# Substitutions in a nanobody against a DjlA domain protein

The target is a co-chaperone DjlA N-terminal domain-containing protein from Bacteroidales.

Target sequence: MIQFTTYEKYAIVSVLTQIMNADGIVDPKEEEFMDNFFAEQDIKIADLENCRSMDELISQQIVMQMSVEKLKYVHSLFLSMAEVDGYLHPKEQAIINRLIKMAKMTKGISPYYSL

Starting nanobody, numbered sequentially along the chain: EVQLVESGGGVVQPGGSLRLSCAASGFTLKYYDLYWYRQAAGIERELIASITPVGSTKYVDSVKGRFTISRDNSENTMYLQMNSLRAEDTGLYYCARGYLLLRPPNPGSEDNVDYWGQGTLVTVSS

Here is the predicted structure of the unmutated complex.
């Protein structure tokens, strides 16, 4: 069972928000996805100010420094959210791909290793 | 479909009060910053009040102490209580919604707004 620290949860929510807002259009199904994730991770409305206040680059750094196991989980999570309406928008894909590529580089992992 | 519908505007004498409502549909209010803007004839639309998902509020100096923004997530509605109205408060009042969970980077900027209502007219005259 994967357990995230409090700051890891804030960072995941922050990066999800960056992905969802990449093209300025948020689908109602993305709202539902976020509701389910908040319930699963026990994230309260009060926690959202901490999520929103986290610096964009710091949130990305926290994700990139996660263990390989955690990175596989969050990569799948980001893709699932981005595809919730049945279509993966290019700007959302680009953010996810760049973050995962940088995480591999930081860890010295082959760029061809599938996360 | 996202919709914001303002109501409660009208004609009122100086010193009077009005309560504006903004009924939201197609989304839930709880994750969004919400705004009231107003526009007098011939002037750029200005932000007058904002409220965050956790209920924190901000006001432009000209309405502080007279106007109160509030939200009722169970009714999916935002309100603006306007007391001690003045002639300079005359204008078209818009409710507005920000982006999902995004902290607005530029206070007061219309770039923070994702959806606008159609506006409700407030006229303060004797």
């Amino acid at each position: 069972m994967i357990q995230f620290t409090t700051y890891e949860k804030y960072a995941i929510v922050s990066v999800l928000t960056q992905i969802m807002n990449a093209d300025g259009i948020v689908d109602p199904k993305e709202e539902e996805f976020m509701d389910n994730f908040f319930a699963e991770q026990d994230i309260k409305i009060a926690d959202l100010e901490n999520c929103r206040s986290m610096d964009e680059l710091i949130s990305q750094q926290i994700v990139m420094q996660m263990s390989v196991e955690k990175l596989k989980y969050v990569h799948s999570l980001f893709l699932s959210m981005a595809e919730v309406d049945g279509y993966l928008h290019p700007k959302e894909q680009a953010i996810i791909n760049r973050l995962i590529k940088m995480a591999k580089m930081t860890k010295g992992i082959s760029p061809y290793y599938s996360l | 479909e996202v919709q914001l519908v303002e109501s409660g505007g009208g004609v009122v004498q100086p010193g009077g009060s009005l309560r504006l409502s903004c009924a939201a549909s197609g989304f839930t209010l709880k994750y969004y910053d919400l705004y009231w803007y107003r526009q007098a004839a011939g002037i750029e639309r200005e932000l007058i009040a904002s409220i965050t998902p956790v209920g924190s509020t901000k006001y432009v100096d000209s309405v502080k102490g007279r106007f109160t923004i509030s939200r009722d997530n169970s009714e999916n509605t935002m309100y603006l209580q306007m007391n001690s109205l003045r002639a300079e408060d005359t204008g078209l009042y818009y409710c507005a919604r920000g982006y999902l969970l995004l902290r607005p980077p530029n206070p007061g900027s219309e770039d923070n707004v994702d959806y606008w209502g159609q506006g409700t007219l407030v006229t303060v005259s004797s």

All effects on binding described here come from a model that predicts structures, so neither the structures nor the outcomes are laboratory measurements.

## Leucine 100 to phenylalanine

Q: What does an aromatic ring do at this CDR3 position?

A: Predicted affinity increases greatly. Like leucine, Phe100 rests against target Met20 and Val26 and hydrogen-bonds through its backbone to Asn21. It also reaches target Glu31 and Met34, probably filling this largely nonpolar patch better. This variant becomes the template for further substitutions.

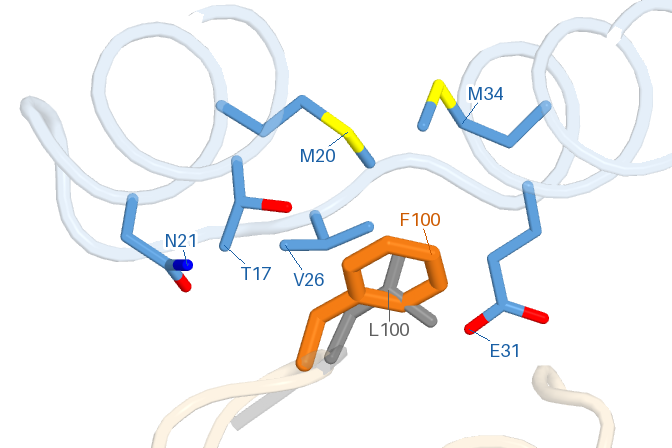
Leucine 100 (gray) to phenylalanine (orange), with target residues including Met20, Val26, Glu31 and Met34 in blue. Only one of the repeated predictions is pictured each time, with dashes for its possible hydrogen bonds; a bond that most other predictions lack is treated as absent in the text.

## Phenylalanine 100 to threonine

Q: How does a small, polar side chain fare there?

A: The variant is far less likely to bind, by the model, which cannot place it reliably on the target. Threonine is presumably too short and polar to replace the ring against target Met20, Val26 and Met34. Phe100 stays.

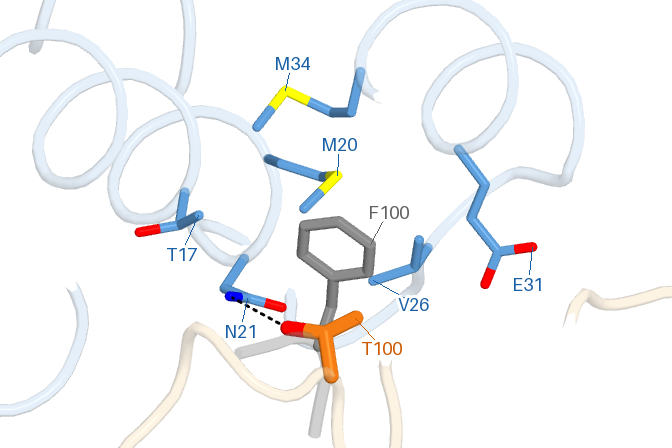
Phenylalanine 100 to threonine, with target Met20, Val26 and Met34.

## Leucine 101 to phenylalanine, aspartate 114 to asparagine

Q: What follows when CDR3 gains a ring and drops a charge?

A: Predicted affinity is about the same. Phe101 keeps leucine's contact with target Leu48 and adds Arg52. Binder Asn114 hydrogen-bonds to the backbone of target Gly24, which aspartate only grazes, and binder Phe100 reaches target Thr17. However, binder Pro53 loses target Arg52. The template is unchanged.

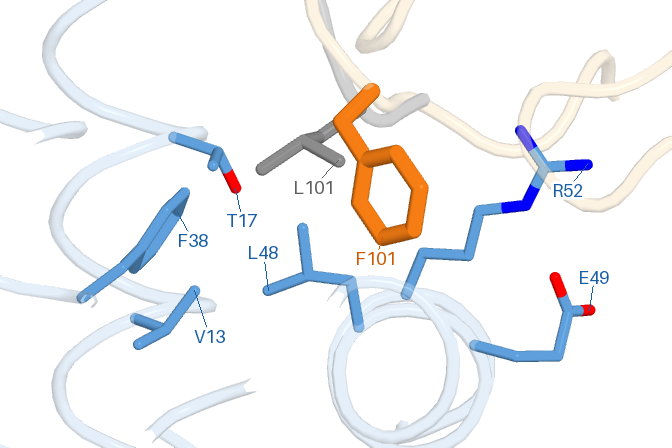
Leucine 101 to phenylalanine, with target Phe38, Leu48 and Arg52.

## Tyrosine 31 to asparagine, valine 54 to leucine

Q: What happens with a smaller residue in CDR1 and a larger one in CDR2?

A: The pair is expected to hurt badly, and no dependable pose emerges. In the template, which is kept, Tyr31 hydrogen-bonds to target Asp35 and lies against Phe38, Ile45 and Leu48, while binder Val54 touches target Ile45. Losing the broad tyrosine ring is a plausible cause, though neither substitution is tested alone.

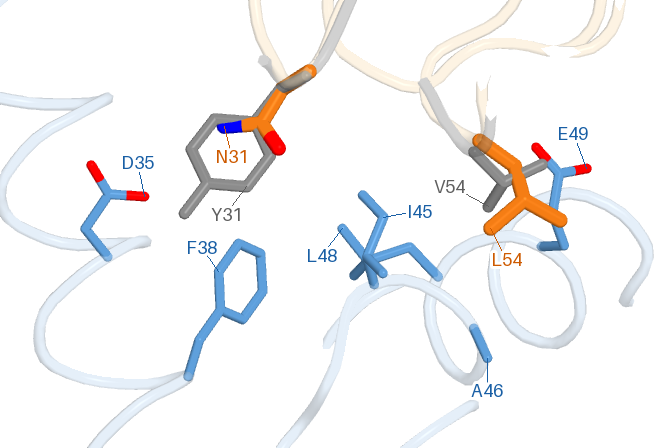
Tyrosine 31 to asparagine and valine 54 to leucine, with target Asp35, Phe38, Ile45 and Leu48.

## Proline 53 to leucine, proline 105 to lysine

Q: What comes of replacing prolines in CDR2 and CDR3?

A: The variant is predicted to bind more tightly and becomes the template. Leu53 sits against target Arg52, as proline does, and Lys105 skims target Glu56, where proline has no steady partner. Meanwhile, binder Thr28 loses its hydrogen bond to target Glu31, and binder Arg103 nears the like charge of target Arg52. These contacts do not readily explain the gain.

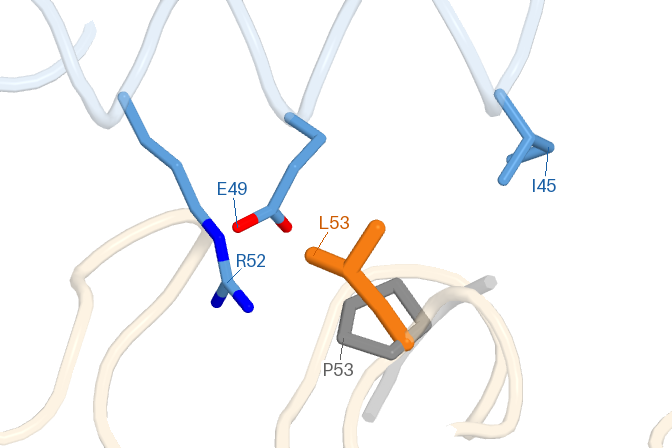
Proline 53 to leucine, with target Ile45, Glu49 and Arg52.

## Tyrosine 31 to asparagine, phenylalanine 100 to leucine

Q: How does the template respond to exchanging rings in CDR1 and CDR3 for smaller groups?

A: Binding becomes much less likely, by the model, and the pose is unresolved. The rings facing target Phe38 and Met34 are both gone. Since the starting nanobody docks with Leu100, suspicion falls again on Asn31, although both substitutions may contribute. Neither is kept.

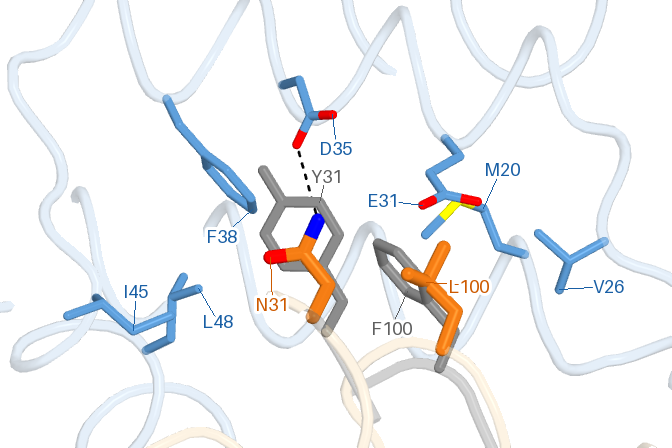
Tyrosine 31 to asparagine and phenylalanine 100 to leucine, with target Met20, Val26, Asp35 and Phe38.

## Tyrosine 99 to leucine, arginine 103 to glutamate

Q: What is the effect of this CDR3 pair, which reverses a charge?

A: Predicted affinity hardly moves, and the template stands. Arg103 has a salt bridge to target Glu49 and a hydrogen bond to Ser53, but lies near the target's positive Arg52. Glu103 contacts target Arg52 and Ser53 but lies near negative Glu49, so either charge may meet some repulsion. Residue 99 only brushes target Asn21 in both forms.

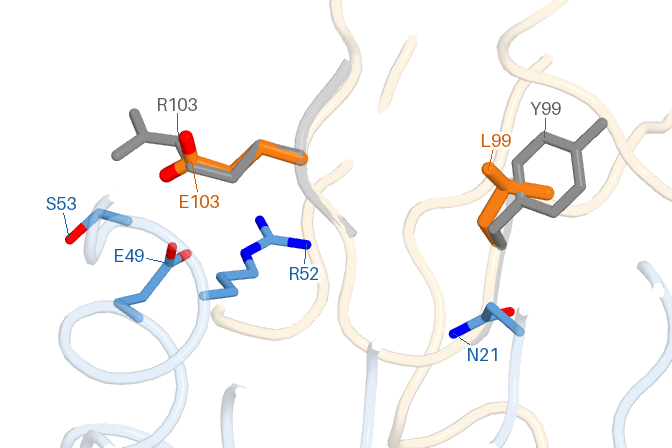
Tyrosine 99 to leucine and arginine 103 to glutamate, with target Asn21, Glu49, Arg52 and Ser53.

## Tyrosine 32 to phenylalanine, tyrosine 99 to histidine

Q: What if other rings replace these CDR1 and CDR3 tyrosines?

A: The pair is expected to be roughly neutral. Lacking the hydroxyl, Phe32 loses the hydrogen bond to target Glu31 and most of that contact, which suggests the bond is dispensable. His99, like tyrosine, scarcely meets target Asn21. The template keeps both tyrosines.

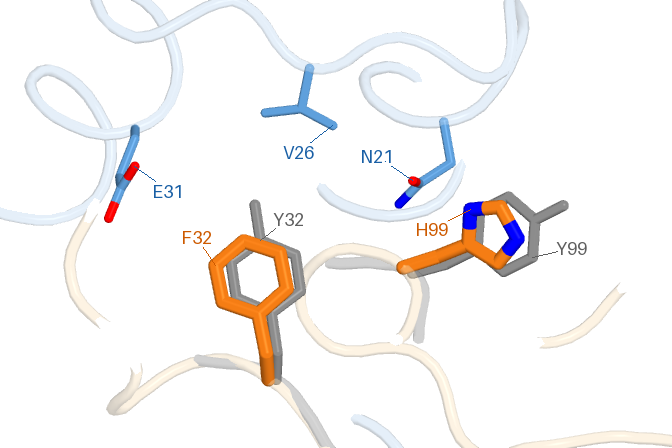
Tyrosine 32 to phenylalanine and tyrosine 99 to histidine, with target Asn21, Val26 and Glu31.

## Phenylalanine 27 to proline, leucine 53 to tryptophan

Q: What do proline in CDR1 and tryptophan in CDR2 do together?

A: Predicted affinity decreases sharply, so the template stays. Pro27 contacts target Pro28 and Glu31, where phenylalanine only grazes Glu31. Trp53 spreads from target Arg52 onto Leu48 and Glu49, while binder Leu101 loses target Phe38. Despite the added contacts, proline may strain its loop or tryptophan may crowd its neighbors.

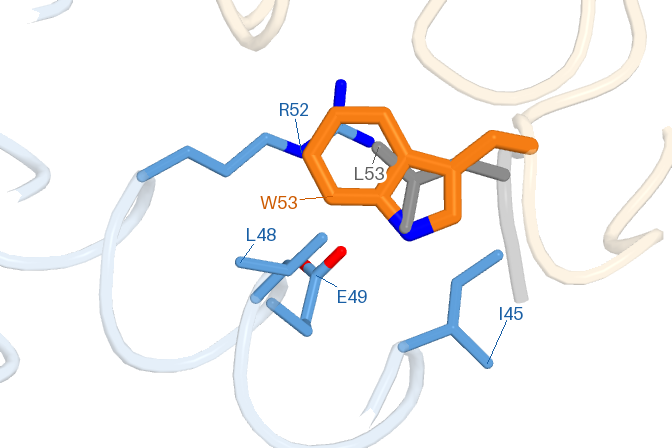
Leucine 53 to tryptophan, with target Leu48, Glu49 and Arg52.

## Leucine 53 to glutamate, tyrosine 99 to histidine

Q: How does a CDR2 acid facing target Arg52 fare, alongside histidine in CDR3?

A: The variant is predicted to bind more weakly and is set aside. Glu53 adds a salt bridge to target Arg52 but also approaches the target's Glu49, which probably repels it. Binder Arg103 stops packing against Arg52, and His99 remains marginal at target Asn21.

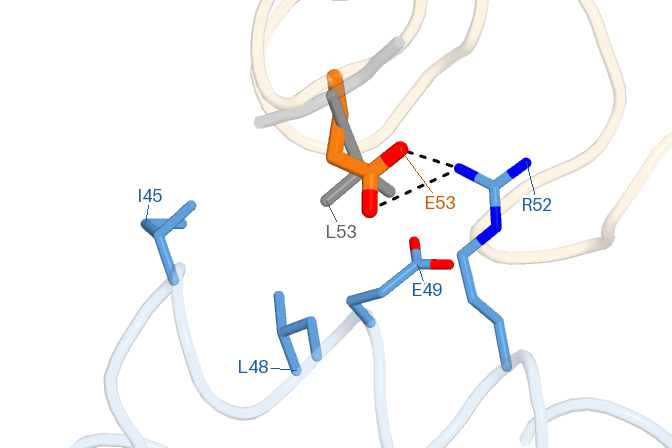
Leucine 53 to glutamate, with target Glu49 and Arg52.

## Leucine 53 to aspartate

Q: What about a shorter acid there, on its own?

A: This too is expected to hurt. Asp53 likewise pairs with target Arg52 while lying near Glu49. Binder Tyr31 and Tyr99 gain contacts, but Leu101 loses target Phe38 and Arg103 loses its hydrogen bond to target Ser53. The salt bridge may not repay the repulsion and the cost of stripping water from an acid. Leu53 stays.

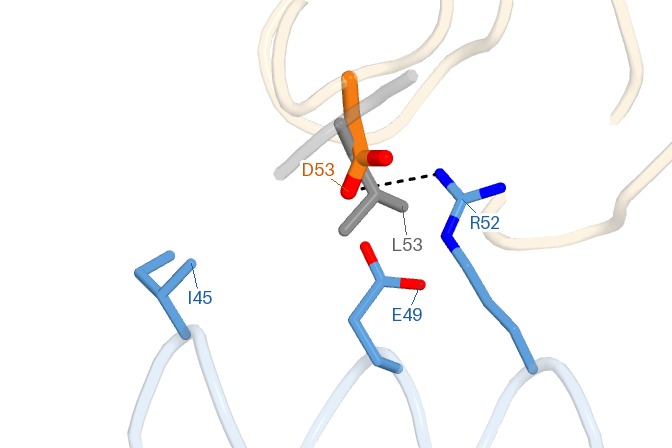
Leucine 53 to aspartate, with target Ile45, Glu49 and Arg52.

## Aspartate 33 to arginine, phenylalanine 100 to tyrosine

Q: What results from reversing a CDR1 charge and adding a CDR3 hydroxyl?

A: By the model, this variant is far less likely to bind, with no trustworthy pose. Binder Asp33 forms a salt bridge with target Arg52, which arginine would probably repel. The Tyr100 hydroxyl might also sit poorly near target Met20 and Met34. The effects cannot be separated, and neither substitution is kept.

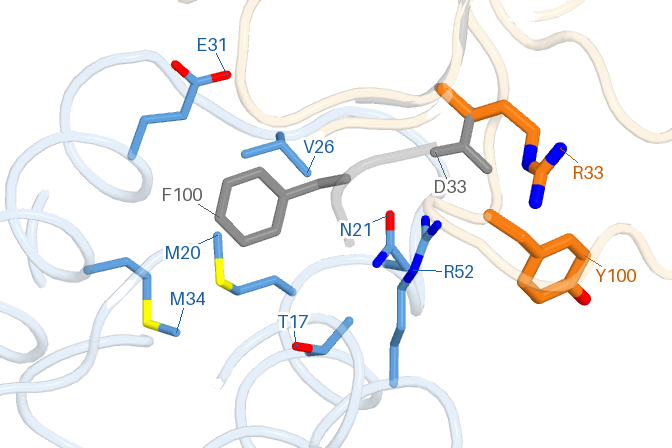
Aspartate 33 to arginine and phenylalanine 100 to tyrosine, laid onto the template's pose, with target Met20, Met34 and Arg52.

## Threonine 28 to serine, arginine 103 to leucine

Q: What happens when CDR1 sheds a methyl group and CDR3 a charge?

A: Predicted affinity increases, and both substitutions enter the template. The Ser28 backbone hydrogen-bonds to target Glu31, which threonine hardly reaches. Leu103 gives up arginine's bonds to target Glu49 and Ser53 but still lies against Arg52, and binder Val54 gains target Glu49. Relief of repulsion at Arg52 may contribute, as may the new hydrogen bond.

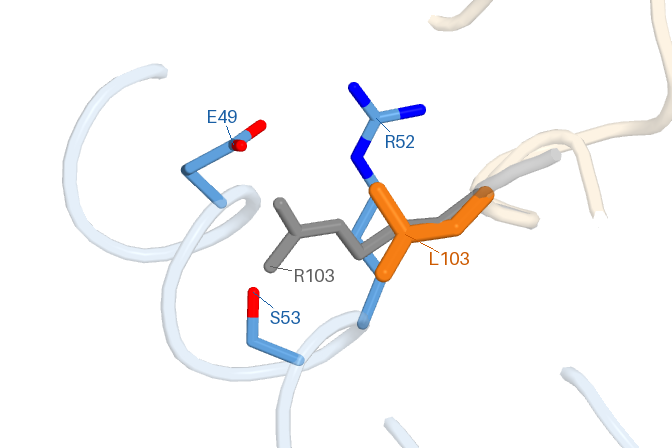
Arginine 103 to leucine, with target Glu49, Arg52 and Ser53.

## Tyrosine 99 to phenylalanine, phenylalanine 100 to tryptophan

Q: How do these neighboring CDR3 ring changes compare with the template?

A: Predicted binding is essentially level, so the template remains. Trp100 retains phenylalanine's contacts and adds target Thr17 and Phe38. Possibly offsetting this, binder Tyr31 loses target Ile45 and binder Leu101 loses Phe38. Residue 99 still just skims target Asn21.

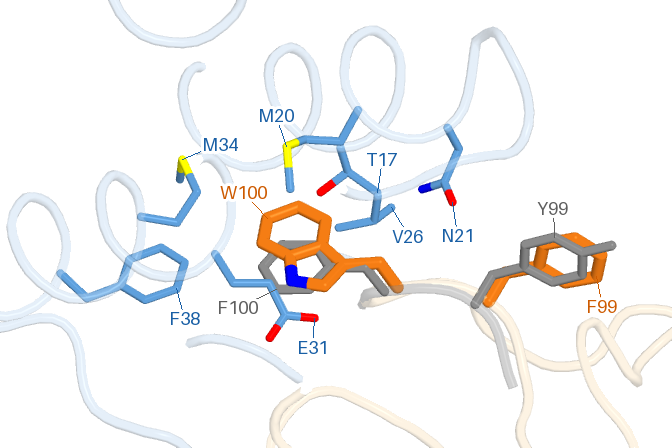
Tyrosine 99 to phenylalanine and phenylalanine 100 to tryptophan, with target Thr17, Asn21, Met34 and Phe38.

## Phenylalanine 27 to histidine, leucine 101 to phenylalanine

Q: What do a polar ring in CDR1 and a nonpolar ring in CDR3 bring?

A: Predicted affinity decreases, and the variant is dropped. Unlike the nearly detached Phe27, His27 hydrogen-bonds to target Glu31 and the Val26 backbone. Phe101 extends beyond target Phe38 and Leu48 to Val13, Thr17, Cys51 and Arg52. Binder Lys30 and Tyr31 both lose target Ile45, so the new contacts may come at the expense of CDR1's fit.

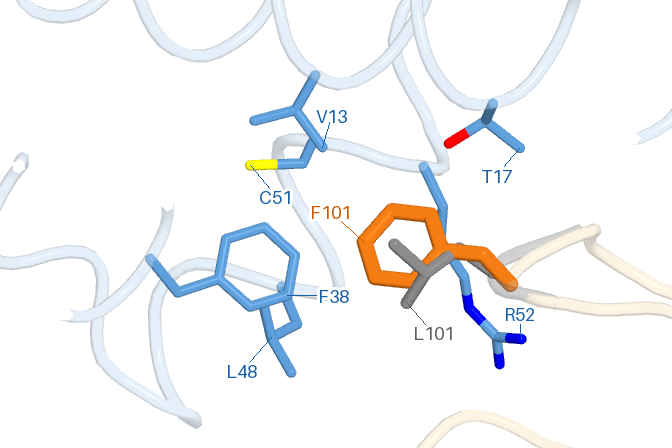
Leucine 101 to phenylalanine, with target Val13, Thr17, Phe38, Leu48 and Cys51.

## Phenylalanine 27 to tyrosine, leucine 103 to lysine

Q: What does added polarity in CDR1 and CDR3 do?

A: The variant is predicted to bind about as tightly as the template, which is retained. Tyr27 hydrogen-bonds to the target's Val26 backbone and lies along its Asp27, Pro28 and Glu31. Lys103 keeps target Arg52 and restores the bonds to Glu49 and Ser53. These extra contacts do not explain the flat result.

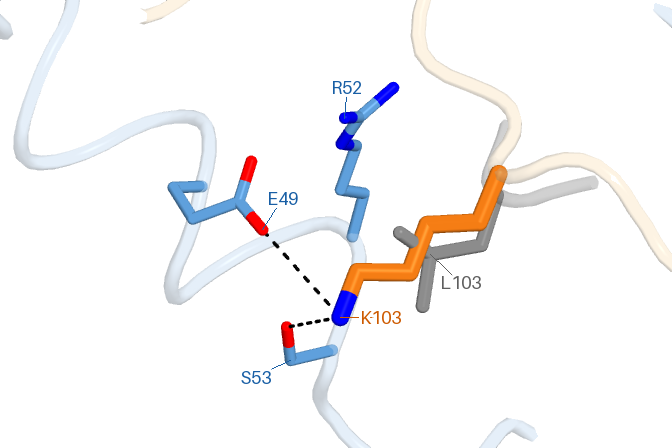
Leucine 103 to lysine, with target Glu49, Arg52 and Ser53.

## Aspartate 33 to leucine

Q: What if this CDR1 acid becomes a nonpolar residue of similar shape?

A: The variant is predicted to bind far more weakly. Leu33 touches target Arg52 but cannot form aspartate's salt bridge, and target Ile45 trades binder Lys30 for Val54. This lone substitution shows that Asp33 matters in the model, most likely through its charge. The template keeps it.

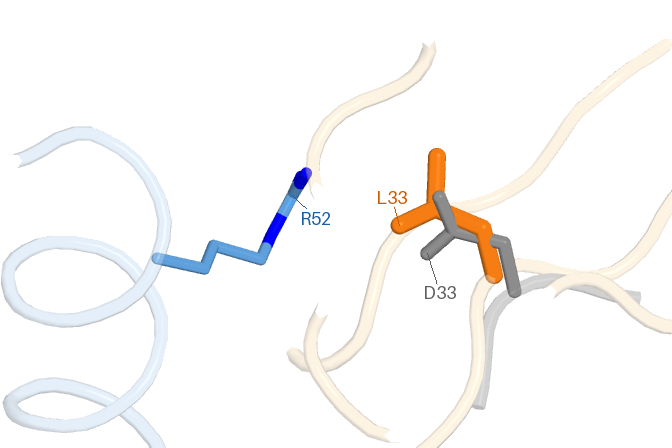
Aspartate 33 to leucine, with target Arg52.

## The substitutions carried forward

The best design combines threonine 28 to serine, proline 53 to leucine, leucine 100 to phenylalanine, arginine 103 to leucine and proline 105 to lysine. It is predicted to bind far more tightly than the starting nanobody, with moderate confidence in the modelled interface.

Final sequence: EVQLVESGGGVVQPGGSLRLSCAASGFSLKYYDLYWYRQAAGIERELIASITLVGSTKYVDSVKGRFTISRDNSENTMYLQMNSLRAEDTGLYYCARGYFLLLPKNPGSEDNVDYWGQGTLVTVSS

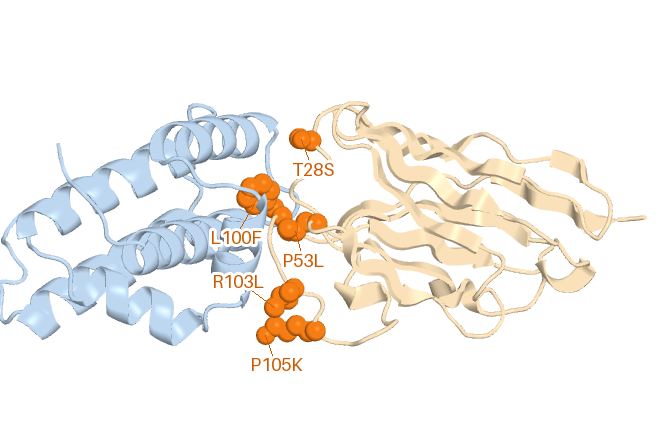
The whole final complex, with the target pale blue, the binder pale orange and side chains that differ from the start as orange spheres.

## What the predictions favor against this target

The predictions favor an interface carried by binder positions 100, 33 and probably 31. Position 100 suits a large hydrophobic ring against target Met20, Val26 and Met34: phenylalanine, with tryptophan apparently tolerated. Position 33 suits aspartate, paired with target Arg52. Tyrosine at 31 spans target Asp35, Phe38, Ile45 and Leu48, though its evidence comes only from paired substitutions.

Around these, the favored design sets leucines 53 and 103 against target Arg52 and Leu101 against target Phe38 and Leu48. Binder position 99 seems permissive, and 103 can tolerate a charge.

The predictions argue against a small polar residue at 100 or probably 31, removal of the acid at 33, and an acid at 53, close to target Glu49. They also give no reason to add bulk merely for extra contacts, which often coincide with losses elsewhere in the interface.